# Minibinder substitutions against ribosomal protein uL22c

The target is large ribosomal subunit protein uL22c from Cyanidioschyzon merolae.

Target sequence: MKYQAKYIRMSPTKVRRVVRLLDGMTYEKASQVVRFLPYRAATCVAKLLKSVNAQATQRVHFYVDQAPTLKRIRARAQSRAYPIKKRCCHITLEI

Starting minibinder: DDDDDEDADEDEAKFDKEFIKELKRHLREILRRLESQGGGSSKSRRKQIAILRSLLEELDELEQ

All structures and outcomes here come from computational predictions, and no affinity was measured.

1. The first candidate carried L52M/L55I and was disfavored by the calculation relative to the starting design, which served as the reference. Both positions lay on the binder's second helix, where L52 had rested against target F36 and L55 against target V33. The candidate had no reliable bound pose. Methionine is more flexible than leucine, and isoleucine branches closer to the backbone, so either might have upset the fit despite being hydrophobic. The reference was kept.

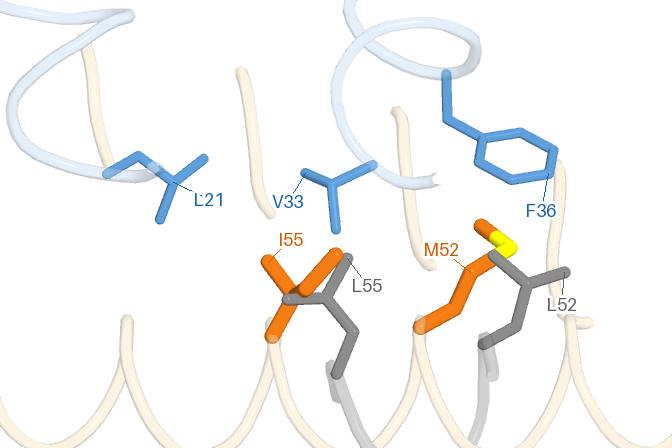
L52M and L55I are shown with target L21, V33 and F36, with old side chains in gray, new ones in orange and target residues in blue. Each close-up shows one of several predicted models, with close polar atoms joined by dashes; the text goes by what most predictions agree on, which may be fewer bonds.

2. With D11N/H26W/I30L/E58L, predicted binding was essentially unchanged. On the binder's first helix, W26 lay against target P38 as the histidine had, and L30 took over the contact with target F36. Loop residue 11 only grazed target T13 in either form. On the second helix, E58L exchanged a salt bridge to target K29 for nonpolar contact with target L21. Binder S54 gained a hydrogen bond to K29, while binder F19 lost contact with L21. These gains and losses may have offset one another, and the substitutions were not retained.

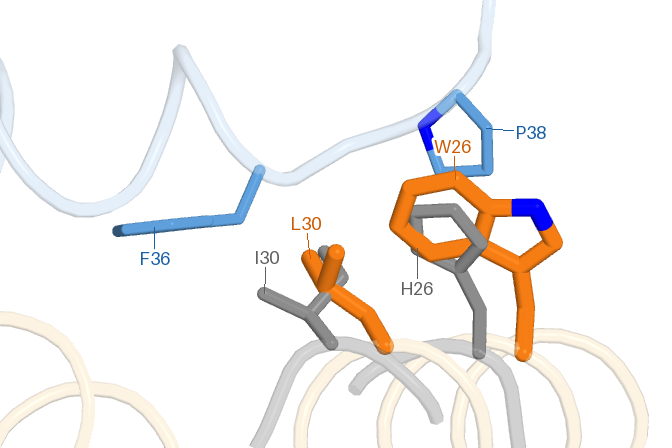
H26W and I30L are shown with target F36 and P38.

3. E12Q/S54W was predicted to be neutral. Residue 12, early in the first helix, had no persistent target contact as either glutamate or glutamine. On the second helix, S54 had only brushed target K29, whereas the much larger tryptophan lay against both target M25 and K29. The binder shifted, however, and its E58 lost the salt bridge to K29, which may have cancelled any benefit from the added packing. The starting design remained the reference.

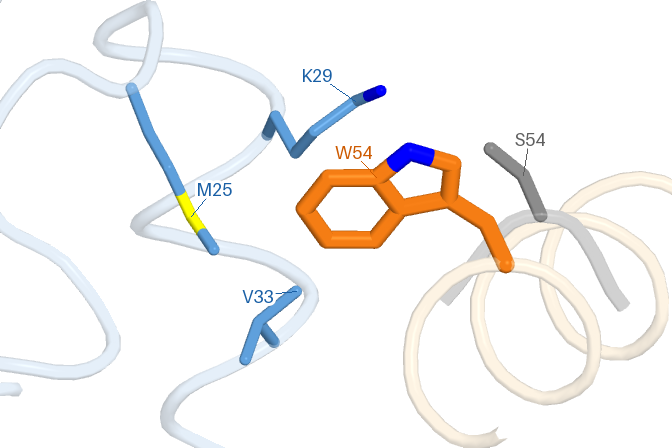
S54W is shown with target M25, K29 and V33.

4. The calculation strongly disfavored D1E/F19R/I30F/L52F, and no dependable complex was obtained. In the reference, binder F19 reached from the first helix to target R17, L21 and Y39. Arginine would put a positive charge on this largely nonpolar patch, close to the positive R17. Binder I30 and L52 met target F36 from different helices, so enlarging both could have crowded it. The terminal D1 had only a marginal contact with target I84. F19R was a plausible cause, but its effect could not be separated from the others, and the candidate was discarded.

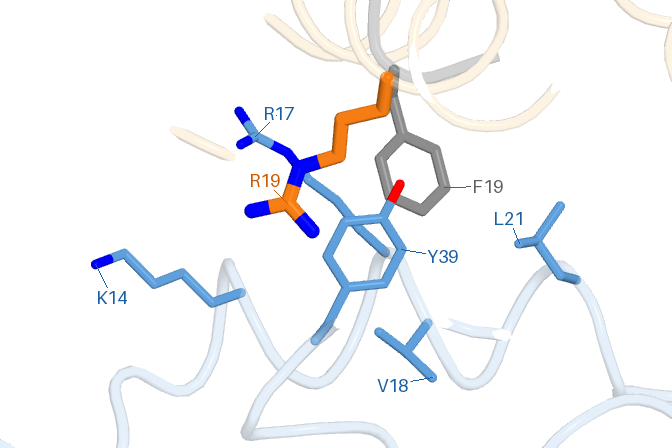
F19R is shown with target R17, V18, L21 and Y39, with the variant laid onto the earlier design's pose.

5. For E10Q/L23T/Q48N/E61R, predicted affinity was higher. On the first helix, L23 had made nonpolar contacts with target L37 and Y39. The smaller threonine still touched Y39 and added hydrogen bonding to it, including a backbone interaction. On the second helix, N48 kept the glutamine's contact with target F36 and formed a hydrogen bond to target R35. Positions 10 and 61 had no lasting contacts before or after.

The pose also moved, bringing binder I51 against target V33, binder L59 against target L21, and binder S54 within hydrogen-bonding distance of target K29. The salt bridge from binder E58 to K29 was lost. Both the new polar contacts and the reseated second helix could have contributed, so no single substitution could be credited. This candidate became the reference.

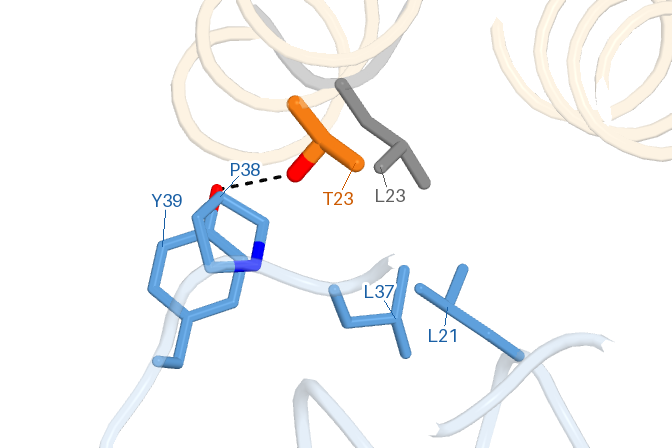
L23T is shown with target L21, L37, P38 and Y39.

6. E6D/F19L/H26D/L59P was predicted to be severely damaging and gave no trustworthy pose. Binder F19 had covered target R17, V18, L21 and Y39, a surface that leucine might not span. H26D put a carboxylate where the histidine ring had rested on target P38. L59P replaced a leucine touching target L21 with proline, which lacks a backbone amide hydrogen and tends to break helices. Loop residue E6 had only skimmed target K14 and R87. Several of these substitutions could have been responsible, and candidate 5 stayed as the reference.

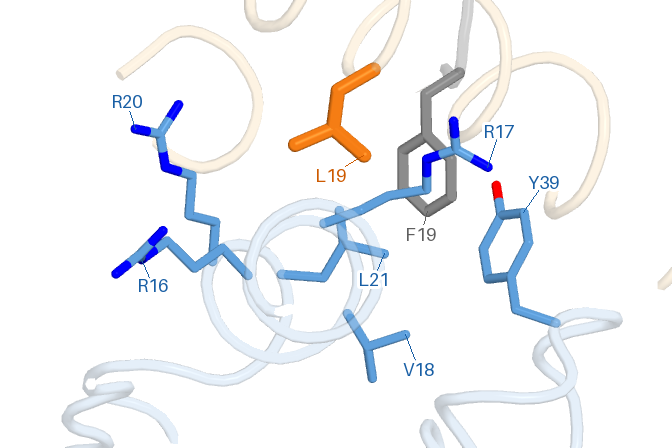
F19L is shown with target R17, V18, R20, L21 and Y39.

7. The single substitution L62F left predicted binding about the same. Near the end of the second helix, L62 had been at the edge of target L21, and phenylalanine made a fuller contact with it. In the shifted pose, binder E58 regained its salt bridge to target K29, but binder T23 no longer packed against target Y39. An improved local contact apparently brought no net benefit once the rest of the interface had adjusted. L62 was kept.

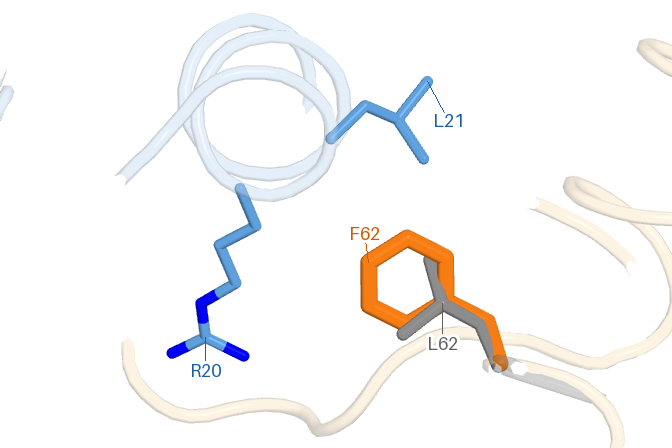
L62F is shown with target R20 and L21.

8. D9E was predicted to be tolerated, without a gain. In the binder's acidic N-terminal loop, D9 had formed a salt bridge to target R87. Glutamate carried the same charge on a longer side chain but found no stable partner, while the salt bridge between binder E58 and target K29 reappeared. Either the two changes balanced or these ion pairs contributed little. The reference did not change.

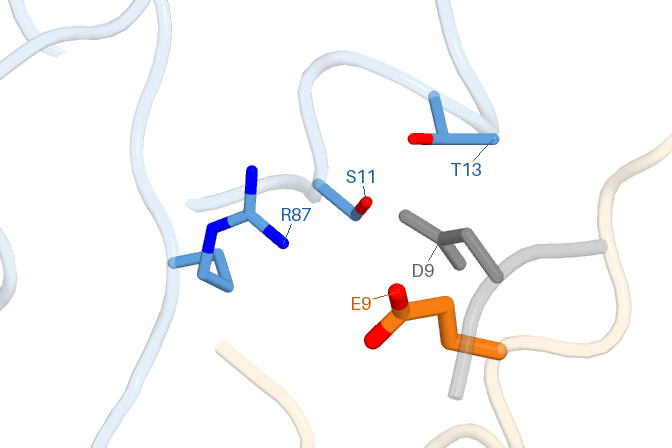
D9E is shown with target S11, T13 and R87.

9. K47M was neither favored nor disfavored by the calculation. This second-helix lysine had formed a salt bridge to target E28 in the starting design, but in the reference it only lightly touched target Q32. Methionine made no consistent contact. The position seemed too peripheral for the loss of charge or the added hydrophobicity to matter, and the substitution was not carried forward.

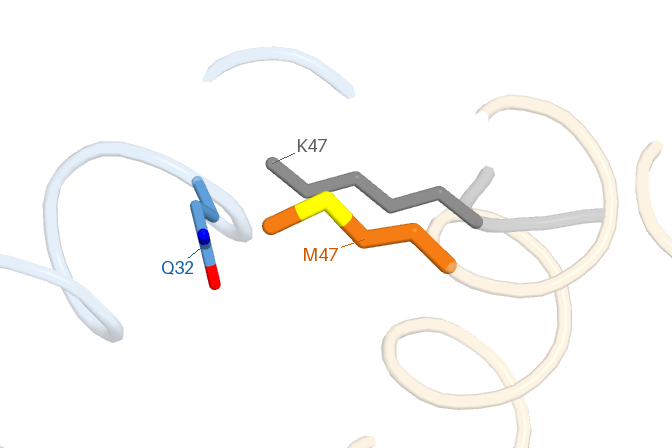
K47M is shown with target Q32.

10. L55F was predicted to be beneficial. From the middle of the second helix, the leucine had packed only against target V33. Phenylalanine kept that contact and also reached target L21, M25 and L37. The pose adjusted, and binder I51 lost its own contact with V33. Because this was a single substitution, the gain could be assigned to F55, most likely because its broad ring filled a hydrophobic surface that leucine had only partly covered. The candidate became the new reference.

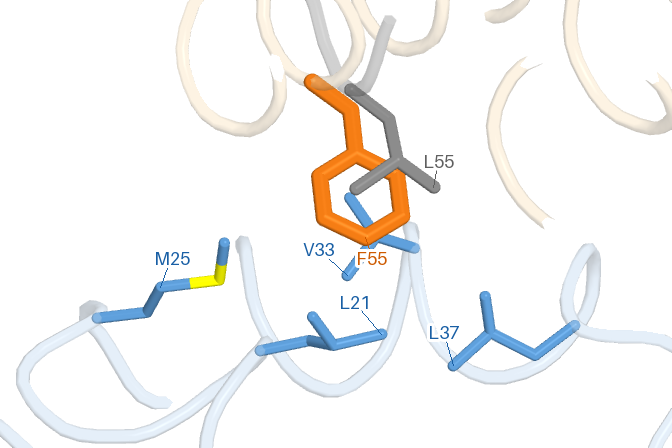
L55F is shown with target L21, M25, V33 and L37.

11. Predicted affinity was much lower for T23W/N48W/F55Y/L59M, which could not be placed on the target with confidence. Bulky tryptophans replaced binder T23 and N48, the small polar residues that had hydrogen-bonded to target Y39 and R35, respectively. F55Y added a hydroxyl to the ring lying among target L21, M25, V33 and L37, where it might have lacked a polar partner. L59M put a more flexible side chain at a contact with L21. Crowding and lost hydrogen bonds were also reasonable explanations, but none was tested alone. Candidate 10 remained the reference.

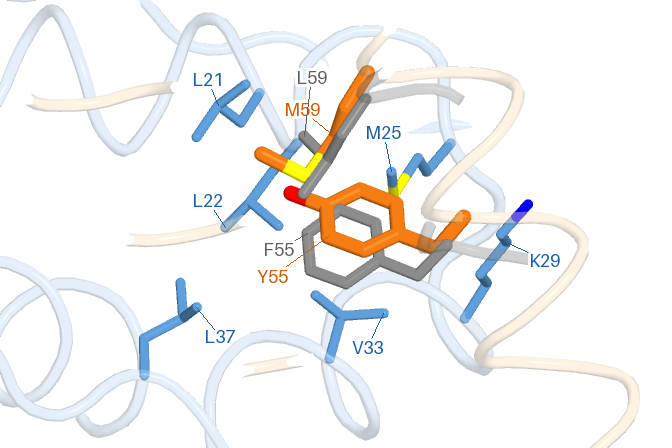
F55Y and L59M are shown with target L21, M25, V33 and L37.

12. L27Y was predicted to be strongly deleterious. On the first helix, L27 had lain against target F36. Tyrosine preserved that contact, extended to target L37 and formed a hydrogen bond to the backbone of target V33. At the same time, binder F55 lost contact with L37. The longer side chain may have intruded on the space used by F55, although the contacts alone did not account for so large a penalty. A new hydrogen bond was thus no guarantee of a better prediction, and L27 was kept.

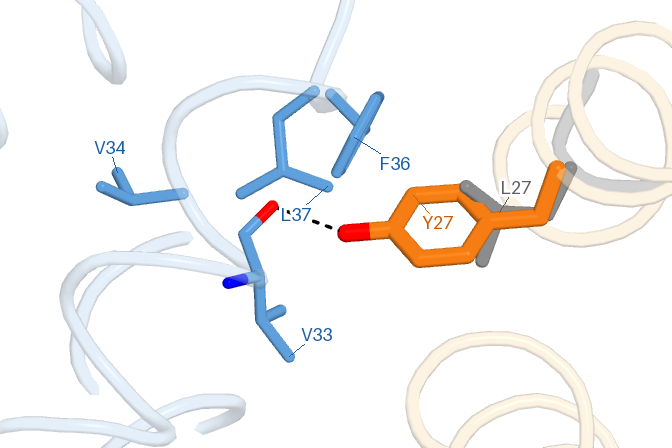
L27Y is shown with target V33, V34, F36 and L37.

13. D4E made no appreciable difference to predicted binding. Binder D4, in the N-terminal loop, had paired with target K86, whereas the glutamate made only a glancing contact with target K14. As with D9E, a salt bridge from this loop was lost without an evident cost, suggesting that the loop did not rely on any one pairing. The reference was retained.

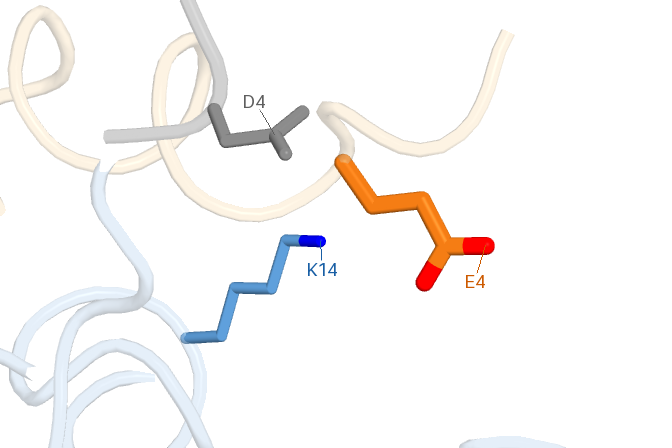
D4E is shown with target K14, with the old binder laid onto the new pose.

14. S54K was predicted to be neutral. The serine on the second helix had been hydrogen-bonded to target K29. In the altered pose, lysine made no sustained contact with the target, perhaps because it avoided the like charge of K29. The serine's hydrogen bond therefore appeared dispensable. The substitution was not adopted.

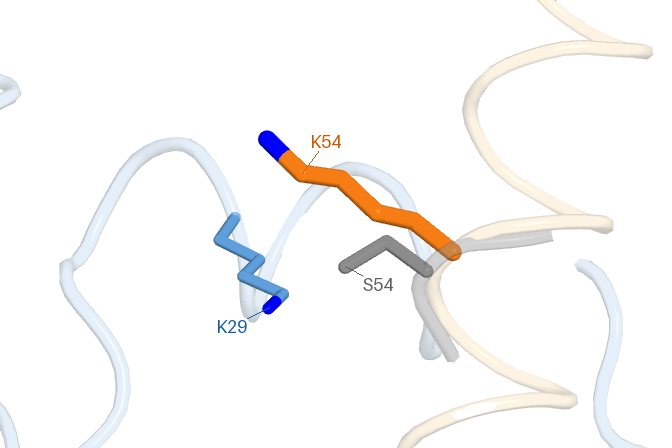
S54K is shown with target K29.

15. D1G/S54F improved predicted binding. Residue 1 had no regular target contact in either form. At position 54, phenylalanine gave up the hydrogen bond to target K29 and instead lay across target M25, K29 and V33. As the pose shifted, binder I51 recovered its contact with V33 and binder E58 came to rest against M25.

The wider nonpolar contact next to binder F55 was the likelier source of the gain, though S54F was not tested without D1G. An aromatic ring alone did not seem sufficient, since the tryptophan in candidate 3 had brought no gain. That residue had not packed against V33, and it was tried on a different reference. D1G/S54F was carried forward.

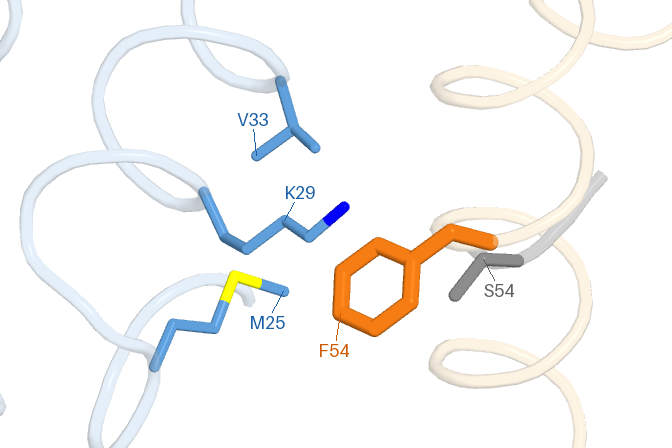
S54F is shown with target M25, K29 and V33.

16. With E22D/I51T, predicted affinity was essentially unchanged. Residue 22 on the first helix stayed at the fringe of target Y39. On the second helix, threonine touched target Q32, V33 and F36 just as isoleucine had. Both side chains are β-branched, which may have preserved the fit despite the added hydroxyl. The reference was kept.

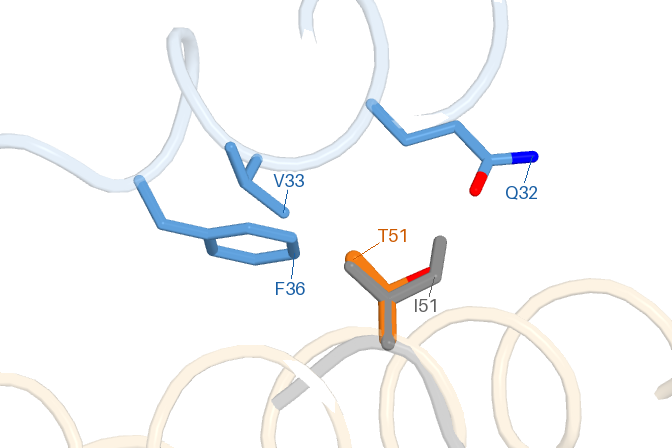
I51T is shown with target Q32, V33 and F36.

Candidate 15 was the best design overall, differing from the start by D1G/E10Q/L23T/Q48N/S54F/L55F/E61R. The calculation favored it by a wide margin over the starting design and modelled its interface with confidence.

Final minibinder: GDDDDEDADQDEAKFDKEFIKETKRHLREILRRLESQGGGSSKSRRKNIAILRFFLEELDRLEQ

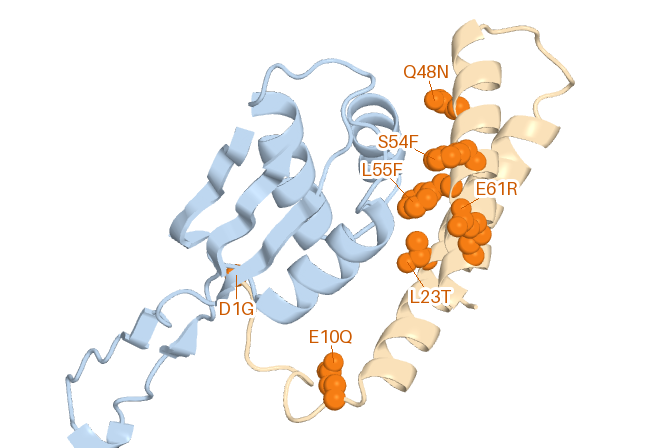
The whole final complex is shown with the target in pale blue, the binder in pale orange and the side chains that differ from the start as orange spheres.

Against this target, the predictions favored two helices covering the hydrophobic surface formed by target L21, M25, V33, F36, L37 and Y39. The clearest preference was for phenylalanine at binder position 55, spanning L21, M25, V33 and L37. A neighboring phenylalanine at 54, over M25, K29 and V33, was probably also helpful, and binder L59 and L62 extended the coverage of L21. Binder L27, I30, N48, I51 and L52 surrounded target F36, where moderately sized side chains appeared to fit, with leucine tolerated at 30 and threonine at 51.

On the first helix, the favored designs kept binder F19 over target R17, V18, L21 and Y39, a small polar T23 hydrogen-bonded to Y39, and a ring at 26 against target P38. In the final model, binder F15 lay against R17, and binder E12 and D16 formed salt bridges to target R20. Individual salt bridges from the N-terminal loop appeared to matter little.

The clearest substitution to avoid was tyrosine at binder position 27. The predictions also disfavored candidates that replaced F19, added bulk around target F36, put isoleucine or tyrosine at 55, or introduced proline into the second helix, although each of those changes was tested only in combination with others.